# Designing a nanobody against MtrA

The target is the DNA-binding response regulator MtrA from Nitrososphaerota, possibly a single domain of it. The site spans helical surface and an adjoining loop.

Target sequence: MTIRKILIIDDESDIAFVFKIILEEKGFVANVYNDPFIALSGYKPCYYALVMIDLRLPGMTGFELYNQLRKIDNITKICFLTSSEQFHKQYRSNEFQDFDPNLFIQKPVEITVLIDKITKIIEM

Starting nanobody (VHH): EVQLVESGGGLVQPGGSLRLSCVGSGRYFVYLIVGWYRQAPGQEPEFLARITRGGSADYADSVKGRFTISRDLAKSTVYLQMDYLKPEDTAVYYCNAELKWLRISAWGQGTQVTVSS

The site includes target helix residues from D14 to E25, loop residues K107 to E110, and I111 and L114 in the helix beyond. Numbering runs sequentially along each chain rather than by an antibody scheme. All structures and binding changes here are computed predictions, not measurements.

Each mutant is made from, and compared with, the best design so far, called the template. Edits are always to the binder, and target residues are labelled as such.

## CDR1 and the target helix

Q: Is predicted binding increased, decreased or unchanged by Y31F?

A: Essentially unchanged, so Y31 stays. Either ring lies against target D14, F17, V18 and I21, which suggests that the ring does the work and the tyrosine hydroxyl adds little.

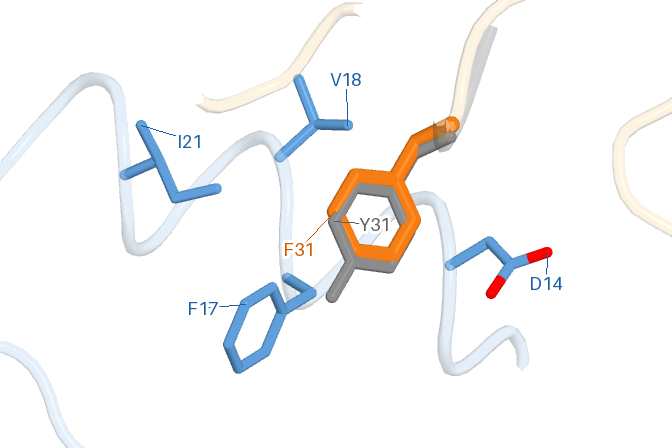
Y31F is shown with the old side chain in gray, the new one in orange, and target D14, F17, V18 and I21 in blue. Only one of the repeated predictions is pictured each time, with dashes for its possible hydrogen bonds; the text counts only contacts that most of the models share.

Q: In your opinion, does Y28D push predicted affinity up or down?

A: Far down, and the template stands. Binder Y28 covers target V18, I21 and I22, whereas the aspartate mutant has no reliable bound arrangement. Setting a short, charged side chain against this hydrophobic patch probably sacrifices packing and carries a heavy desolvation cost.

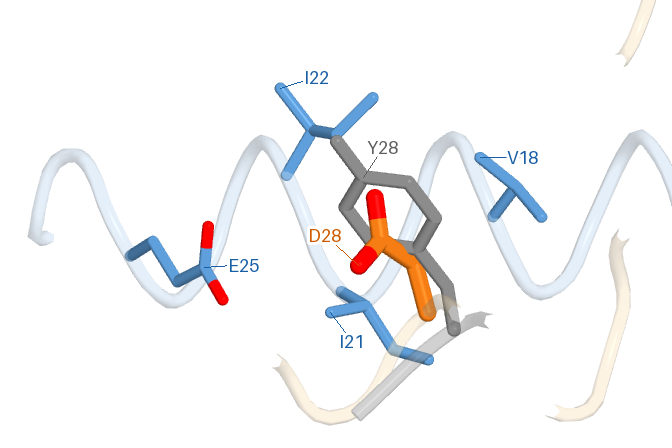
Y28D is shown beside target V18, I21, I22 and E25.

## Across the helix and loop

Q: What binding outcome do you expect from Y28L, R53K, L99Y and R103S together?

A: Likely comparable to the template, which is retained. L28 covers the same patch as tyrosine, and K53 in CDR2 preserves the salt bridge to target D14. In CDR3, Y99 keeps target V18 but loses I15, while S103 keeps target E110 but loses P108 and V109. Binder L102 gains target I111. Gains and losses may be cancelling out.

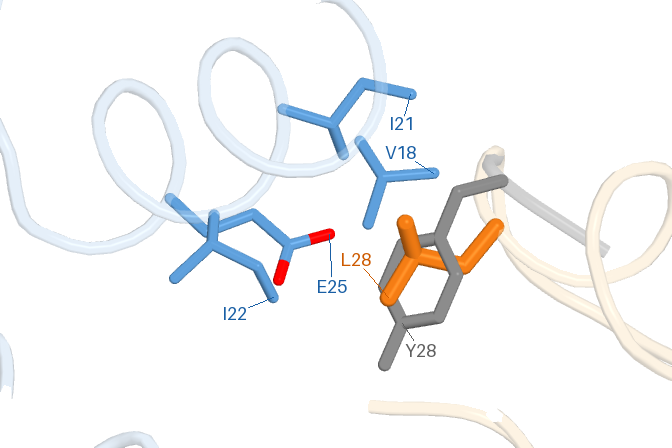
Y28L is shown beside target V18, I21, I22 and E25.

Q: With R53Y, is the binder predicted to hold the target more firmly?

A: No, less firmly, so R53 stays. Arginine rests against target D14 and forms a salt bridge with it, while tyrosine finds no lasting contact. Binder W101 picks up target F19, but this apparently cannot repay the lost charge pair.

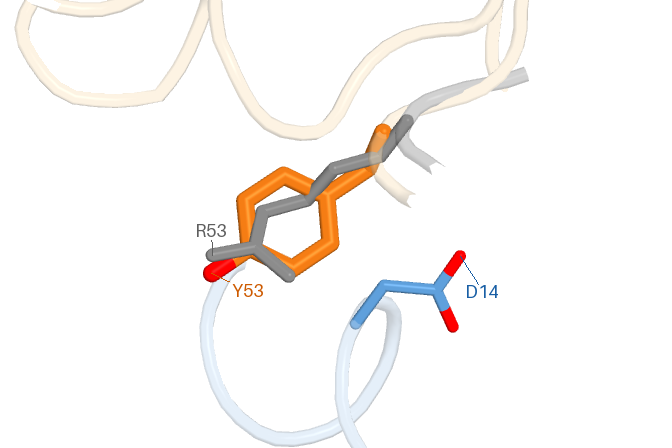
R53Y is shown beside target D14.

## CDR3 and the target loop

Q: How would you classify the predicted effect of R103P on binding?

A: Greatly decreased, and the edit is dropped. R103 lies along target P108, V109 and E110; with proline, the binder cannot be placed with confidence. Proline may distort CDR3 close to where binder W101 makes a backbone hydrogen bond with target V109.

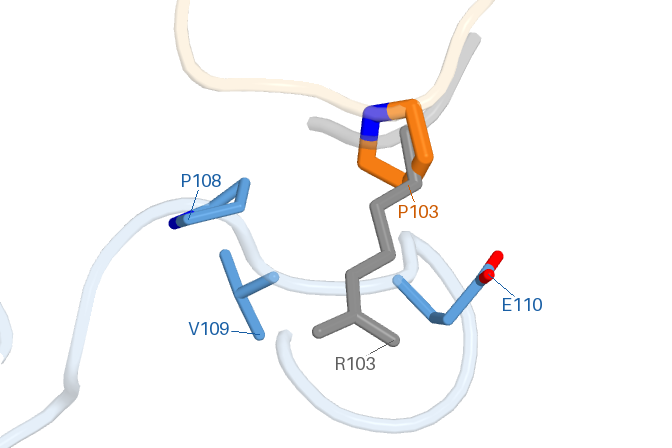
R103P is shown beside target P108, V109 and E110.

Q: Which way do you think W101E moves modelled affinity?

A: Up, and this mutant becomes the template. Glutamate keeps the packing against target I15 and the backbone bond to target V109. It also loses tryptophan's contact with target K107 and sits near the like-charged target E12, so the contacts do not explain the gain.

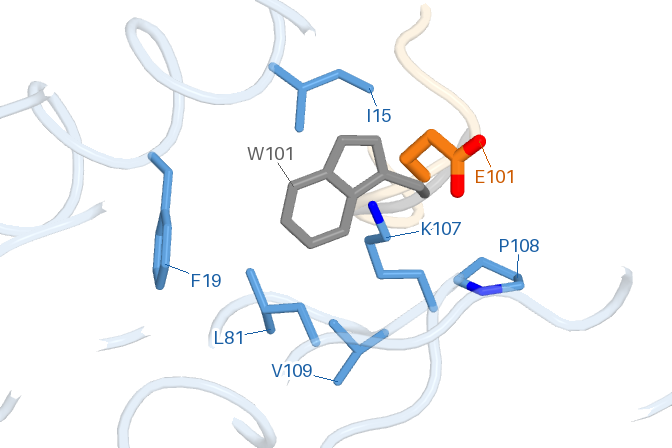
W101E is shown among target I15, F19, L81, K107, P108 and V109.

Q: What is the expected binding outcome of L102F?

A: Likely improved, and F102 joins E101 in the template. Leucine touches target V18 and F19. Phenylalanine reaches target I15, F19, I111 and L114, and its backbone hydrogen-bonds to that of target I111. Binder E101 also gains contact with target K107. The larger ring seems to fill the hydrophobic space between the helices better.

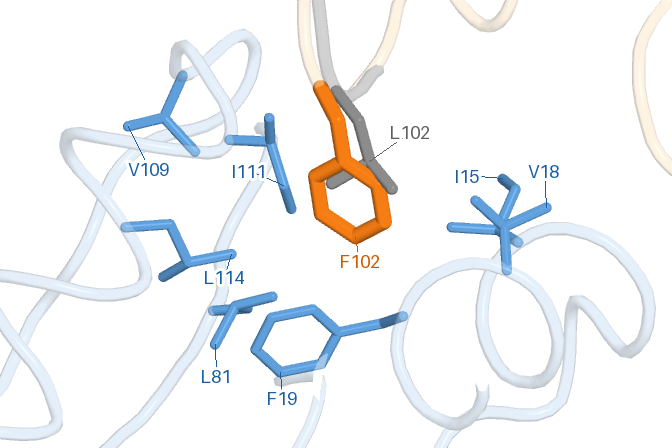
L102F is shown among target I15, V18, F19, I111 and L114.

Q: Would V30L, L99N, E101W and F102L together give a firmer predicted hold?

A: No, a much weaker one, and none is kept. Binder position 30 has no steady contact either way. Polar N99 only grazes target I15 and V18, where leucine packs. W101 matches glutamate's contacts, but L102 retreats to target V18 and F19 and gives up the backbone bond to target I111. Binder R53 also loses its salt bridge to target D14. Poorer hydrophobic packing probably contributes, though the edits' shares cannot be separated.

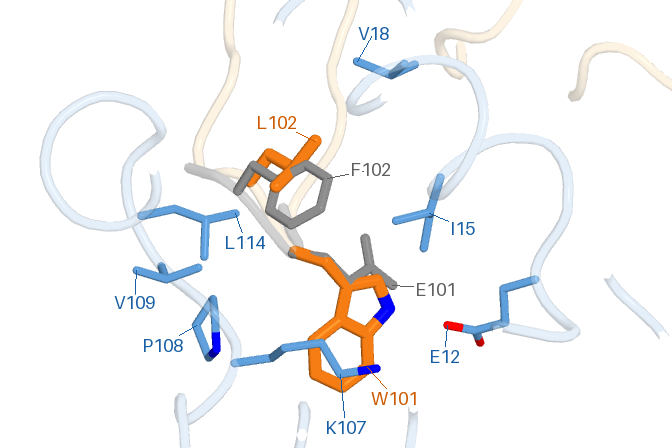
F102L and E101W are shown among target E12, I15, V18, K107, V109 and L114.

Q: Does E101W alone leave predicted binding increased, decreased or unchanged?

A: Decreased, so E101 stays. Tryptophan retains glutamate's contacts and adds packing against target L81 and V109. Meanwhile, binder F102 gains target V18 and I22 but loses its backbone bond to target I111, and binder Y31 loses target I21. The bulky ring may shift its neighbours unfavourably, so extra contacts need not mean a better fit.

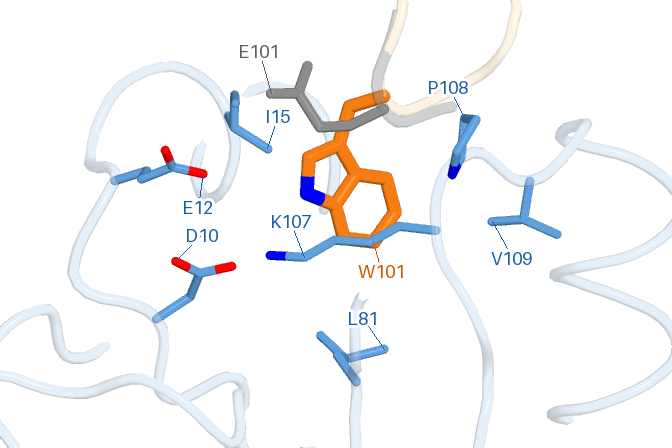
E101W is shown among target E12, I15, L81, K107 and V109.

## The CDRs around the helix face

Q: Would you say R27W, L32F, R53N and I104V together send predicted affinity up or down?

A: Sharply down, and all are discarded. In the template, R27 touches target I21 and forms a salt bridge with target E24, while R53 pairs with target D14. L32 just brushes target V18, as I104 does target V18, I22 and I111. The mutant has no dependable pose. Removing the arginines that face these acids is a plausible cause, but no edit is isolated.

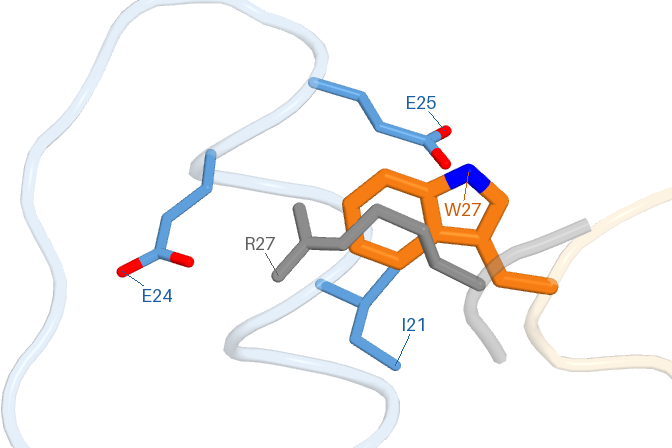
R27W is shown beside target I21, E24 and E25.

Q: How is binding expected to fare with Y28M, G54T, L99R and R103K?

A: Likely improved, and all four edits enter the template. R99 keeps leucine's packing against target I15 and V18 and adds a salt bridge to target D14. M28 holds target V18 and I21 but loses I22. T54, like glycine, makes no steady contact, and K103 follows target P108, V109 and E110 as arginine does. Binder F102 gains target V18 and I22 while losing its packing and backbone bond with target I111.

Arginine's long hydrocarbon stem and charged tip suit a hydrophobic patch bordered by an acid. That makes R99 an appealing explanation, but the credit belongs to the set.

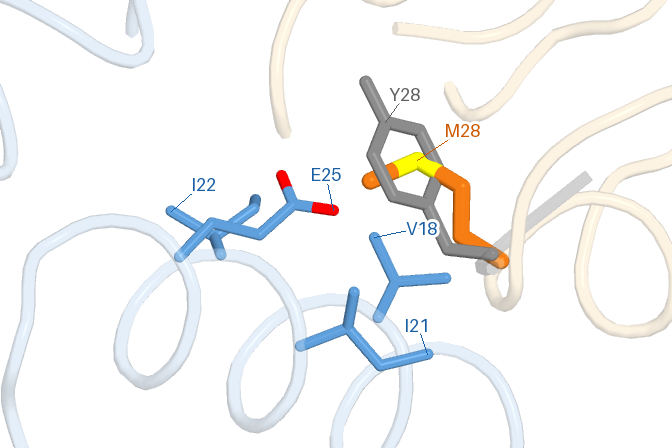
Y28M is shown beside target V18, I21, I22 and E25.

Q: Does M28L make the modelled grip firmer?

A: No, it is less firm, so M28 stays. Both side chains contact target V18 and I21, leaving the difference unexplained. Flexible, unbranched methionine may simply settle onto this surface more easily.

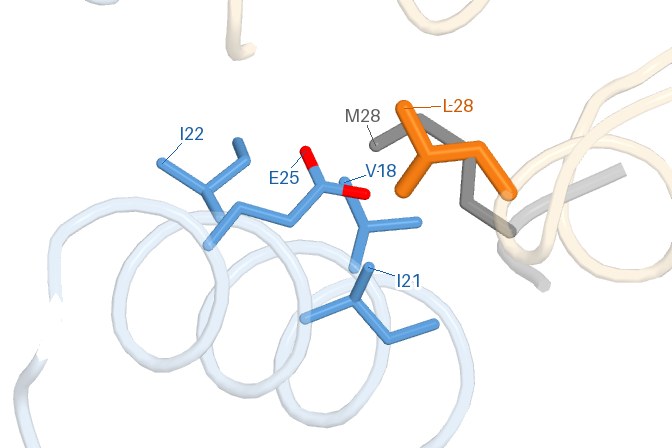
M28L is shown beside target V18, I21, I22 and E25.

## CDR3 and its neighbours

Q: How would you classify predicted binding after L32F, R99F, E101L and F102Y?

A: Decreased, and the template stands. F32 still only skims target V18, and L101 reproduces glutamate's contacts. F99 keeps target I15 and V18 but cannot form the salt bridge to target D14, against which binder R53 also stops packing.

Y102 trades target I22 for I111 and hydrogen-bonds to the backbones of target I15 and I111. Binder M28 gains target I22, and binder E1 gains a backbone hydrogen bond to target E25. The losses around target D14 may outweigh these additions, though no single edit can be blamed.

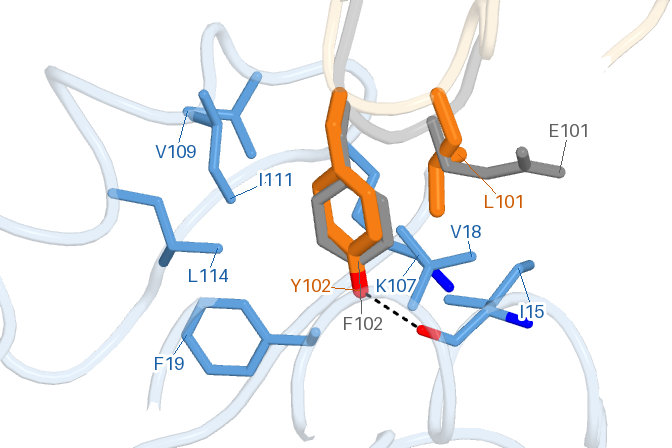
F102Y and E101L are shown among target I15, V18, F19, K107, V109, I111 and L114.

Q: In your view, do L32Y, R53L, F102M and K103H raise or lower computed affinity?

A: They lower it greatly, and none carries forward. No trustworthy pose emerges, so only the template offers clues. R53L removes the charge paired with target D14, and F102M removes the ring lying against target I15, V18, F19, I22 and L114. K103H shortens the side chain along the target loop, while L32Y adds bulk near target V18. Any of these could contribute.

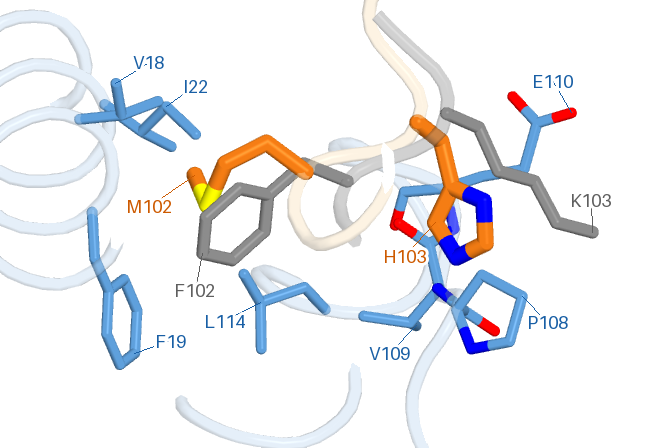
F102M and K103H are overlaid on the template's pose, with target V18, F19, I22, P108, V109, E110 and L114.

## CDR1 beside target D14 and V18

Q: What binding outcome is expected for Y31F on the current template?

A: Likely comparable, and Y31 is retained. Both rings again meet target D14, F17, V18 and I21, so the hydroxyl appears dispensable in these altered surroundings too.

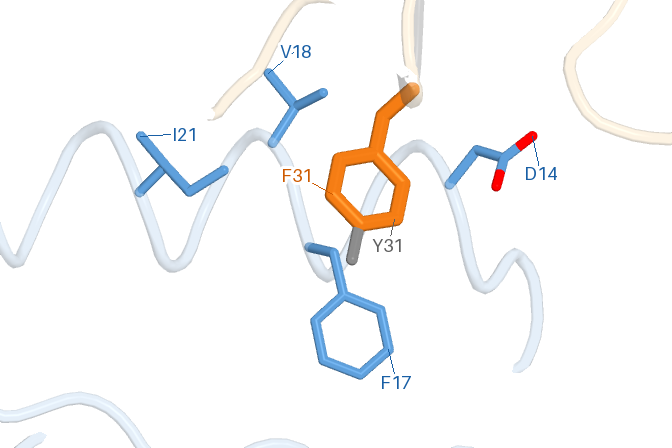
Y31F is shown beside target D14, F17, V18 and I21.

Q: With L32E, would the binder be expected to hold on more firmly?

A: No, far less firmly, so L32 stays. Leucine makes only glancing contact with target V18, yet the glutamate mutant cannot be positioned reliably. Its charge may be repelled by target D14, or may upset the packing of the binder's own loops.

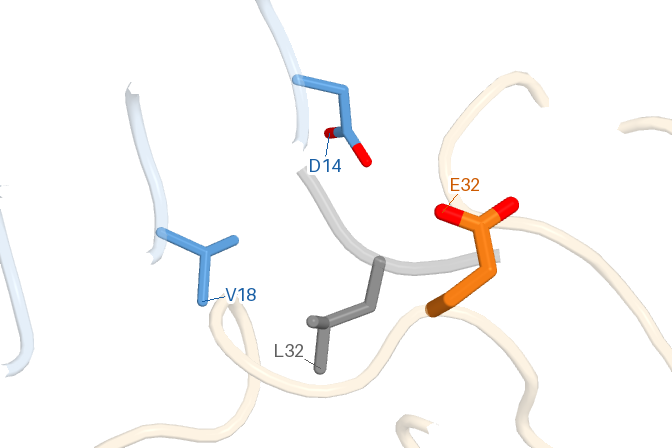
L32E is shown beside target D14 and V18.

## The whole interface

The best design carries Y28M, G54T, L99R, W101E, L102F and R103K. It is predicted to bind far better than the starting nanobody, with a confidently modelled interface.

Final sequence: EVQLVESGGGLVQPGGSLRLSCVGSGRMFVYLIVGWYRQAPGQEPEFLARITRTGSADYADSVKGRFTISRDLAKSTVYLQMDYLKPEDTAVYYCNAERKEFKISAWGQGTQVTVSS

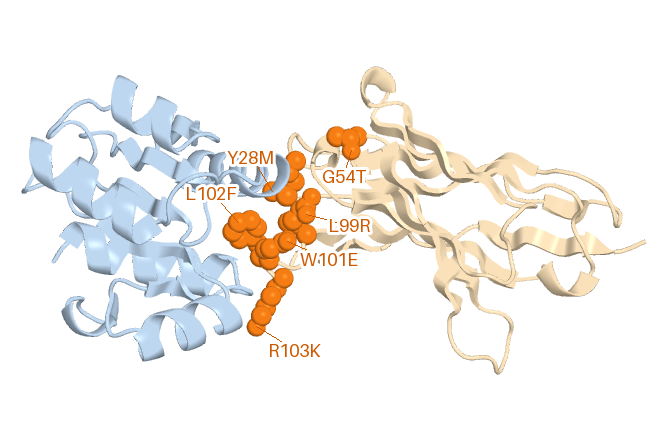
The final complex shows the target in pale blue and the binder in pale orange, with side chains that differ from the start as orange spheres.

The predictions favor a hydrophobic centre flanked by positive charges. At the centre, they favor an aromatic ring at binder position 31, a nonpolar surface at 28 (methionine over leucine), and phenylalanine at 102 reaching toward target F19 and L114. At the edges, a positive residue at binder position 53 pairs with target D14. Binder R99 shares that acid and binder R27 meets target E24, although neither is tested alone.

Along the target loop, the predictions favor glutamate over tryptophan at binder position 101, whose backbone bonds to target V109, and accept lysine or arginine at 103. They argue against aspartate at binder position 28, glutamate at 32, proline at 103 and loss of the positive charge at 53.